Mutating a helical minibinder against an Oceanobacillus VOC domain protein

The target was a VOC domain-containing protein from Oceanobacillus. Its binding site combined several strands, a helical patch and neighbouring loops, presenting both hydrophobic and charged side chains. All structures and outcomes described here were computed, not measured in an assay.

Target sequence: MQFHHIAIEVTDLERSQKFYQLMFDLDVEQYLTFMDEQIVFLKRKEWRLELIQPSSPPSHSPHVHICFQVNNMKETIIYLKSLQIVPIEGPYEISNGWKSIFYEGPDQEIIELLQIKNM

The starting binder had 94 residues and met the site mainly through its first and second helices.

Starting sequence: GKTAADLTPEEKDNLRVFFGMLFTFLLQQAAYLIRDKGASAEEAVERTMRVADRVLDMAGMSDAEKDFFDEFMAEHYGELVRLAEEVEAEVRAQ

This is the structural model for those sequences.
């Protein structure tokens, strides 16, 4: 399991992108759309920040999560279930073959596990 | 190397970028716990700081890098507490 990114929801993707690129000297790694959300990944060296703009104004606080990359999603889900740890959301198939699933940590942090397509 | 003094200026500059991103996350995480999960400001700050420690561990941070995070947080912790208190007051006023 390897740290992959920090994610935050924002109200205006273009505005927040400009802010974080200027503040941290980040490069755009890629843009994505997933379930009507607009996404940009910003990167400097090994550090990734994901900015997510929901399709409509949220009725709740903007969500944040941390993401860890896993080698095998199915094996990881089975292992966590043996520890009585079950997901709160997903699994999902993302464009480009990525797989994603969400858990809640012991301090109610939202944790994404991500399997990137093997090459 | 066990302290921040063992890090080069370039290493510190790169870590400031990550710690800044992490701090933005910590502010929003504390707000989420208070607004959506009913935490007190004190509880939200405590839980959020435990999350930060886990993130540093999972990112493979050395003792020197963790010491540098402690220096960073000594400067920013008051801001986290103030935000949590403001959010708690907002929620209580509804």
């Amino acid at each position: 399991m390897q740290f992959h990114h920090i994610a935050i929801e924002v109200t205006d993707l273009e505005r927040s992108q400009k802010f974080y690129q200027l503040m941290f000297d980040l490069d755009v790694e890629q843009y994505l759309t997933f379930m009507d959300e607009q996404i940009v990944f910003l990167k400097r060296k090994e550090w990734r920040l994901e900015l997510i703009q929901p399709s409509s104004p949220p009725s709740h606080s903007p969500h944040v999560h941390i993401c860890f990359q896993v080698n095998n999603m199915k094996e990881t889900i089975i292992y966590l279930k043996s520890l009585q740890i079950v997901p709160i959301e997903g699994p999902y198939e993302i464009s480009n073959g990525w797989k994603s699933i969400f858990y809640e940590g012991p301090d109610q942090e939202i944790i994404e596990l991500l399997q990137i397509k093997n090459m | 190397g066990k302290t921040a003094a063992d890090l080069t200026p370039e290493e510190k500059d790169n870590l400031r970028v990550f710690f800044g991103m992490l701090f933005t996350f910590l502010l929003q995480q504390a707000a989420y716990l208070i607004r959506d999960k009913g935490a007190s400001a004190e509880e939200a700050v405590e839980r959020t700081m435990r999350v930060a420690d886990r993130v540093l561990d999972m990112a493979g941070m050395s003792d020197a890098e963790k010491d540098f995070f402690d220096e960073f947080m000594a400067e920013h912790y008051g801001e986290l507490v103030r935000l949590a208190e403001e959010v708690e007051a907002e929620v209580r006023a509804q």

Each step mutated the current lead, the best design so far, and was judged against it. Mutations always refer to the binder.

The first step was V51D. In this variant, the binder's predicted hold on the target was far weaker. V51, in the second helix, had packed against target E109, and with aspartate no reliable complex could be modelled. A carboxylate placed beside a glutamate probably brought repulsion, along with the cost of shielding a charge from water.

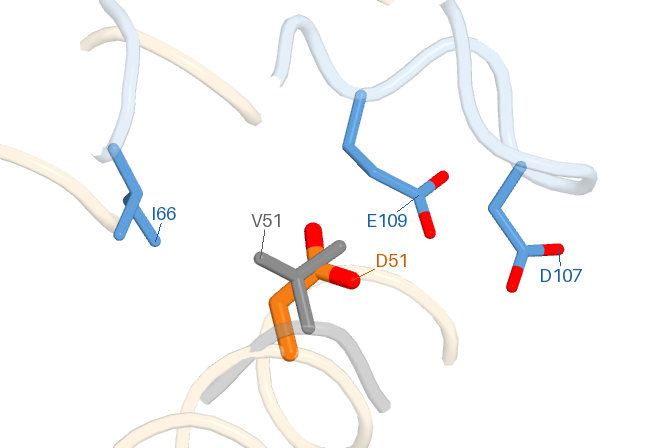
V51D near target I66, D107 and E109, with the old side chain in gray, the new one in orange and target residues in blue. The close-ups each come from a single predicted structure, whose polar contacts are dashed; a bond that most other predictions lack is treated as absent in the text.

Next came F25P, and predicted affinity worsened. From the first helix, F25 had lain against target I6, V64, H65 and I66; the variant's placement was uncertain. Proline removes the aromatic ring and cannot donate a helical backbone hydrogen bond, so both packing and helix geometry may have suffered.

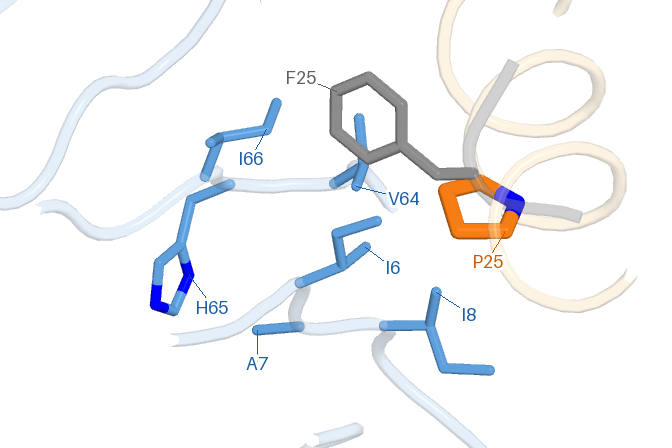
F25P with target I6, I8, V64, H65 and I66.

The K37R mutation spared predicted affinity, leaving it about the same. Arginine reproduced the first-helix lysine's salt bridge to target E104 and its packing on target Q108, as might be expected of another long, positive side chain. The starting design remained the lead.

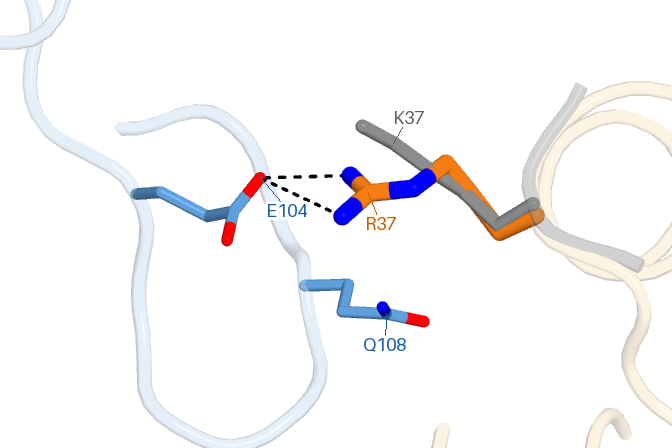
K37R with target E104 and Q108.

Modelling placed R35E above the current lead. R35, in the first helix, had only grazed target S61, and glutamate made no lasting contact. Elsewhere, binder A59 gained packing on target W47, while hydrogen bonds from binder N14 to W47 and binder D36 to target S61 disappeared. These contacts did not explain the gain. R35E was carried forward.

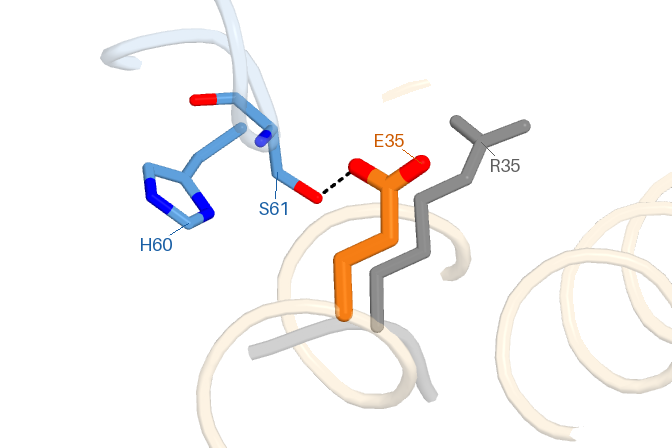
R35E near target H60 and S61.

K37R was then tried on the new lead, and this time the predicted hold was weaker. Arginine again kept the salt bridge to target E104 and the packing on Q108, so the local contacts gave no reason for the decline. A substitution tolerated in one background need not be tolerated in the next, and lysine stayed.

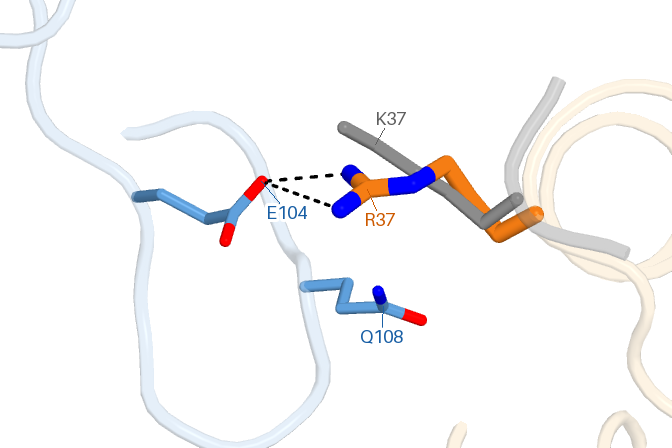
K37R in the R35E background, with target E104 and Q108.

The following step combined D36S+V51L. Predicted affinity worsened greatly, and no dependable binding arrangement emerged. In the lead, D36 of the first helix had no stable target contact, whereas V51 packed on target E109. Together with V51D, this suggested that position 51 was sensitive to shape as well as charge, although the paired mutations could not be separated.

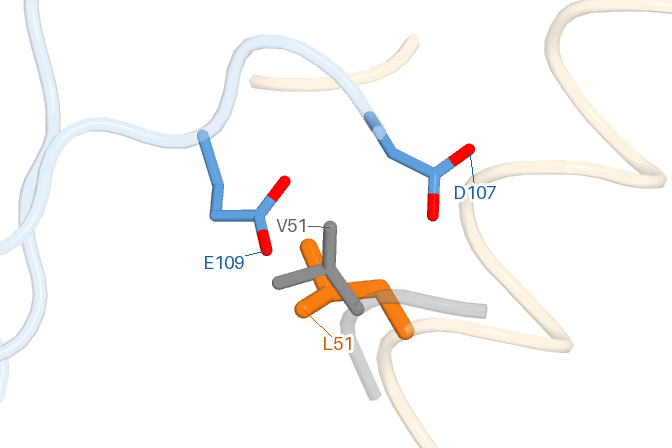
V51L with target D107 and E109.

The A31L mutation compromised predicted affinity. Neither alanine nor leucine at this first-helix position engaged the target consistently. However, binder Q28 lost its hydrogen bond to the backbone of target E9, and binder A59 left target W47, while binder M58 reached target M1. The larger side chain may have shifted the helices, acting on the interface indirectly.

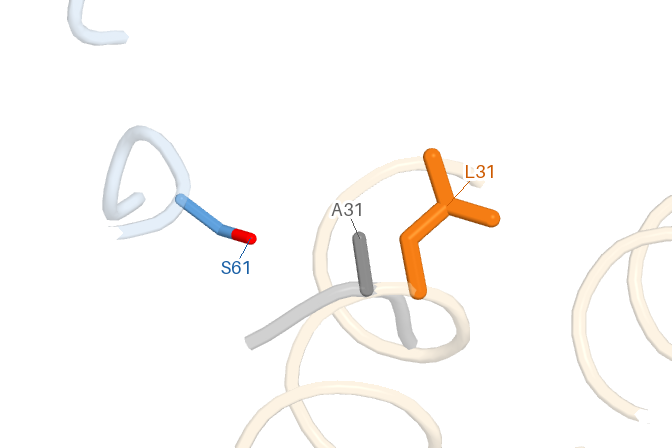
A31L near target S61.

R47H was computed to fall far below the current lead. R47, in the second helix, had packed on target D107 and hydrogen bonded to target Q108. Histidine packed on D107 and hydrogen bonded to it, but no longer reached Q108. More distant contacts also rearranged, including loss of binder V55 packing on target F3. A shorter, largely neutral side chain was probably a poor substitute for arginine beside this acidic patch.

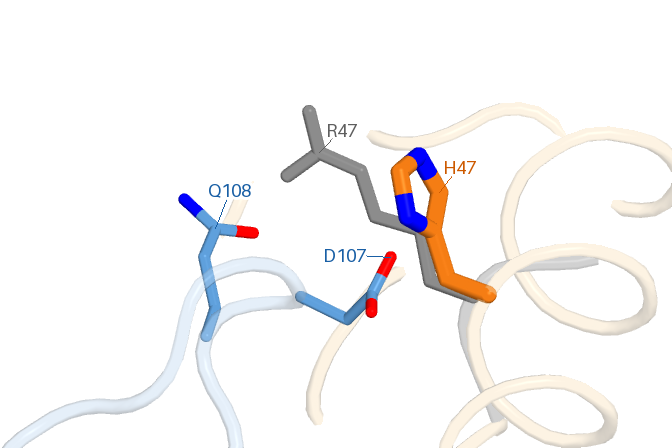
R47H with target D107 and Q108.

In the T24F variant, the predicted hold was stronger. The first-helix threonine had packed on target I8 and hydrogen bonded to target Y20. Phenylalanine instead settled against F19, Y20, M23 and F24 of the target's helical patch, and binder N14 regained its hydrogen bond to target W47. Covering these aromatic and methionine side chains apparently outweighed the lost polar contact. The lead now carried R35E+T24F.

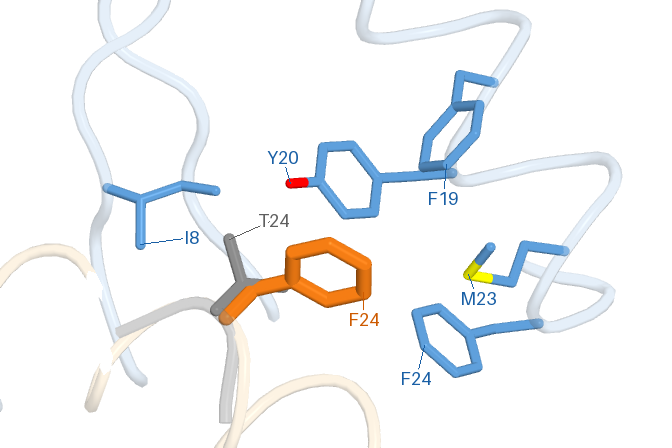
T24F with target I8, F19, Y20, M23 and F24.

With R50L, predicted affinity worsened. R50, in the second helix, had packed on target D107 and formed a salt bridge with it, whereas leucine scarcely reached it. The bridge from binder K37 to target E104 also vanished, as did binder Q28's contacts with target I8 and E9. New contacts with target W47 did not compensate, suggesting that charge pairing along the acidic patch mattered.

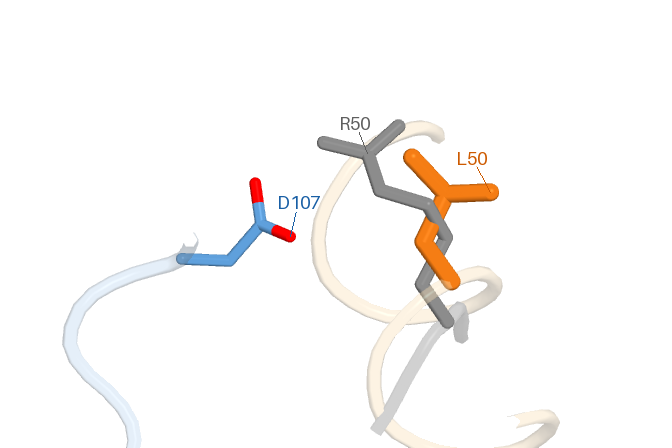
R50L with target D107.

The N14D+V55T pair boosted predicted affinity. In the first helix, N14 had hydrogen bonded to target W47; aspartate formed salt bridges with target R44 and K45 and packed on K45 and W47. In the second helix, threonine kept the similarly shaped valine's packing on target F3 and I66. The new charge pairs offered a plausible explanation, but neither mutation was tested alone. Both joined the lead.

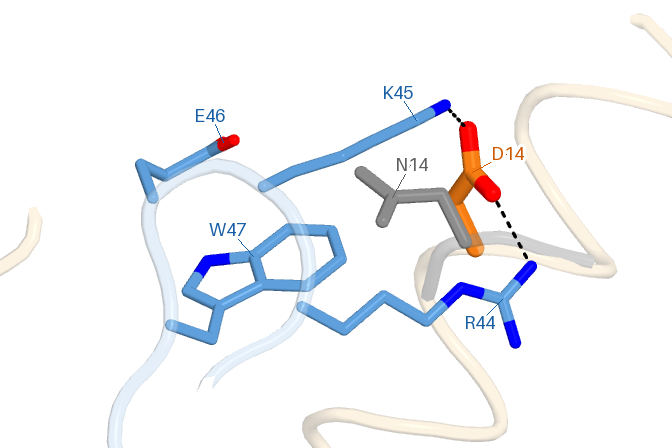
N14D with target R44, K45, E46 and W47.

Modelling put Q29M+R54P far below the current lead and gave no trustworthy complex. Q29, in the first helix, had packed on target E109. R54, in the second, had packed on target P106 and formed salt bridges with D107 and E109. Proline would remove those bridges and strain the helix, while methionine would put a nonpolar group beside an acid. Either could have contributed.

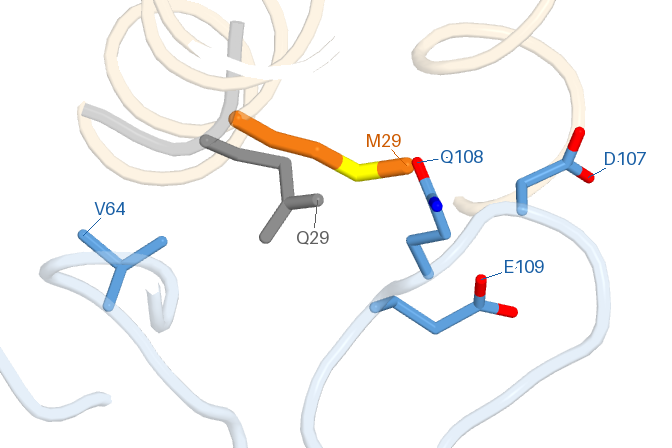
Q29M with target V64, D107, Q108 and E109.

In the L22W variant, the predicted hold was far weaker. Tryptophan still packed on target I6, as the first-helix leucine had, but its neighbours lost contacts: binder F18 with I6, and binder M21 with target W47. The bulky indole probably crowded a closely fitted surface. Extra hydrophobic area is of little use where there is no room for it.

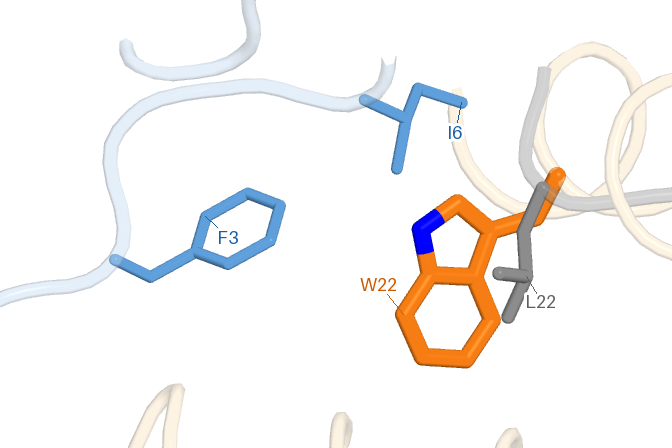
L22W with target F3 and I6.

Binder position 24 changed again with F24L, and predicted affinity was about maintained. Leucine packed on target I8, Y20 and F24, giving up the ring's contacts with target F19 and M23. Binder M21 lost contact with target F24, while binder R47 gained a salt bridge to target D107. Since leucine matched phenylalanine, which had surpassed threonine, hydrophobic bulk seemed more important here than aromaticity. The lead kept phenylalanine.

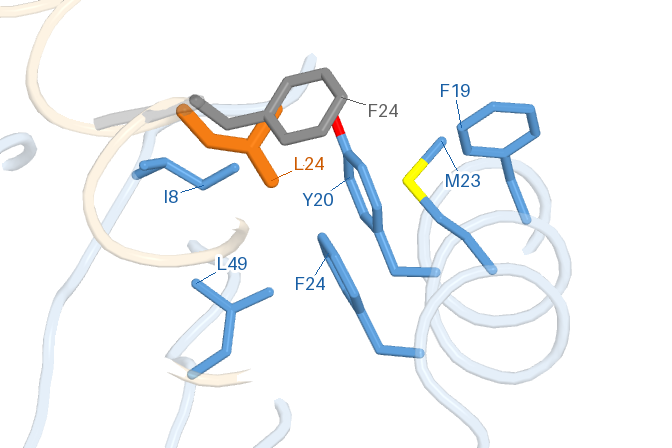
F24L with target I8, F19, Y20, M23, F24 and L49.

The R16K+A59G pair severely compromised predicted affinity. R16, in the first helix, had only brushed target F24, and lysine made no persistent contact. A59, in the second helix, had packed on target F3, whereas glycine merely skimmed F3 and F68. Among other shifts, binder Q28 lost its contacts with target I8 and E9. Glycine may have cost both packing and helix stability, though a contribution from R16K could not be excluded.

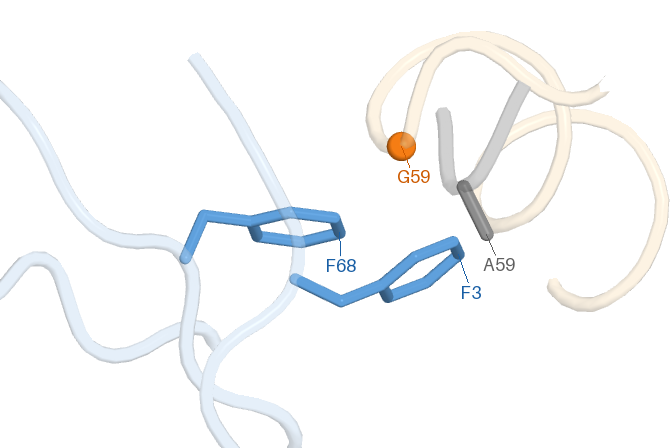
A59G with target F3 and F68.

D36H was computed to be about level with the current lead, which was retained. Neither side chain held a steady contact with the target, consistent with a tolerant position. This made V51L the likelier cause of the earlier D36S+V51L decline, although serine itself was never tested alone.

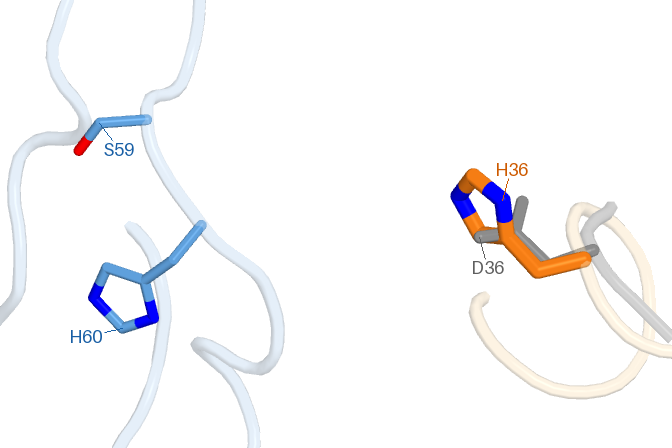
D36H near target S59 and H60.

The best design overall was therefore N14D+T24F+R35E+V55T. It was predicted to bind far better than the starting design, with a confidently modelled interface.

Final sequence: GKTAADLTPEEKDDLRVFFGMLFFFLLQQAAYLIEDKGASAEEAVERTMRVADRTLDMAGMSDAEKDFFDEFMAEHYGELVRLAEEVEAEVRAQ

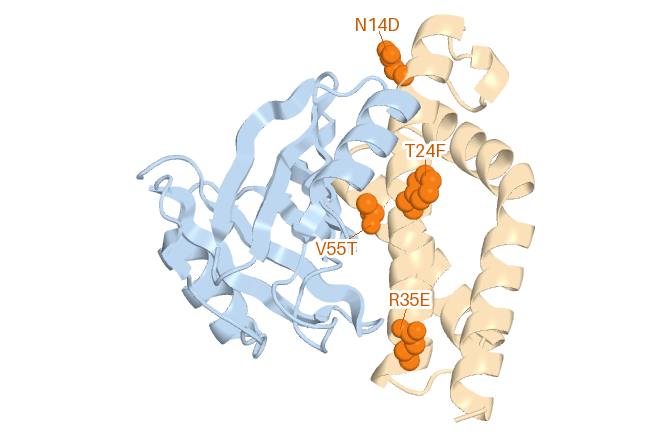
The final complex, with the target in pale blue, the binder in pale orange and side chains that differ from the start as orange spheres.

For this target, the predictions favored a closely fitted hydrophobic centre bordered by complementary charges. Binder V17, F18, M21, L22 and F25 covered the surface around target F3, I6, F24, W47 and I66, while binder Q28 hydrogen bonded to the backbone of target E9. Binder position 24 suited a large hydrophobic side chain, phenylalanine or leucine, against the helical patch. The best design kept compact residues, binder T55 and A59, against target F3.

Around that centre, the predictions favored arginine at binder positions 47, 50 and 54 and lysine at 37, facing target E104, D107 and E109, with valine retained at 51. Aspartate at binder position 14 complemented target R44 and K45, though its benefit was seen only together with V55T. Glutamate at binder position 35 helped without an evident contact. The changes to avoid were extra bulk at binder positions 22 and 31, an acid at 51, loss of positive charge opposite the acidic patch, and proline within the contacting helices. Leucine at 51 and glycine at 59 were also suspect, on the weaker evidence of paired mutations.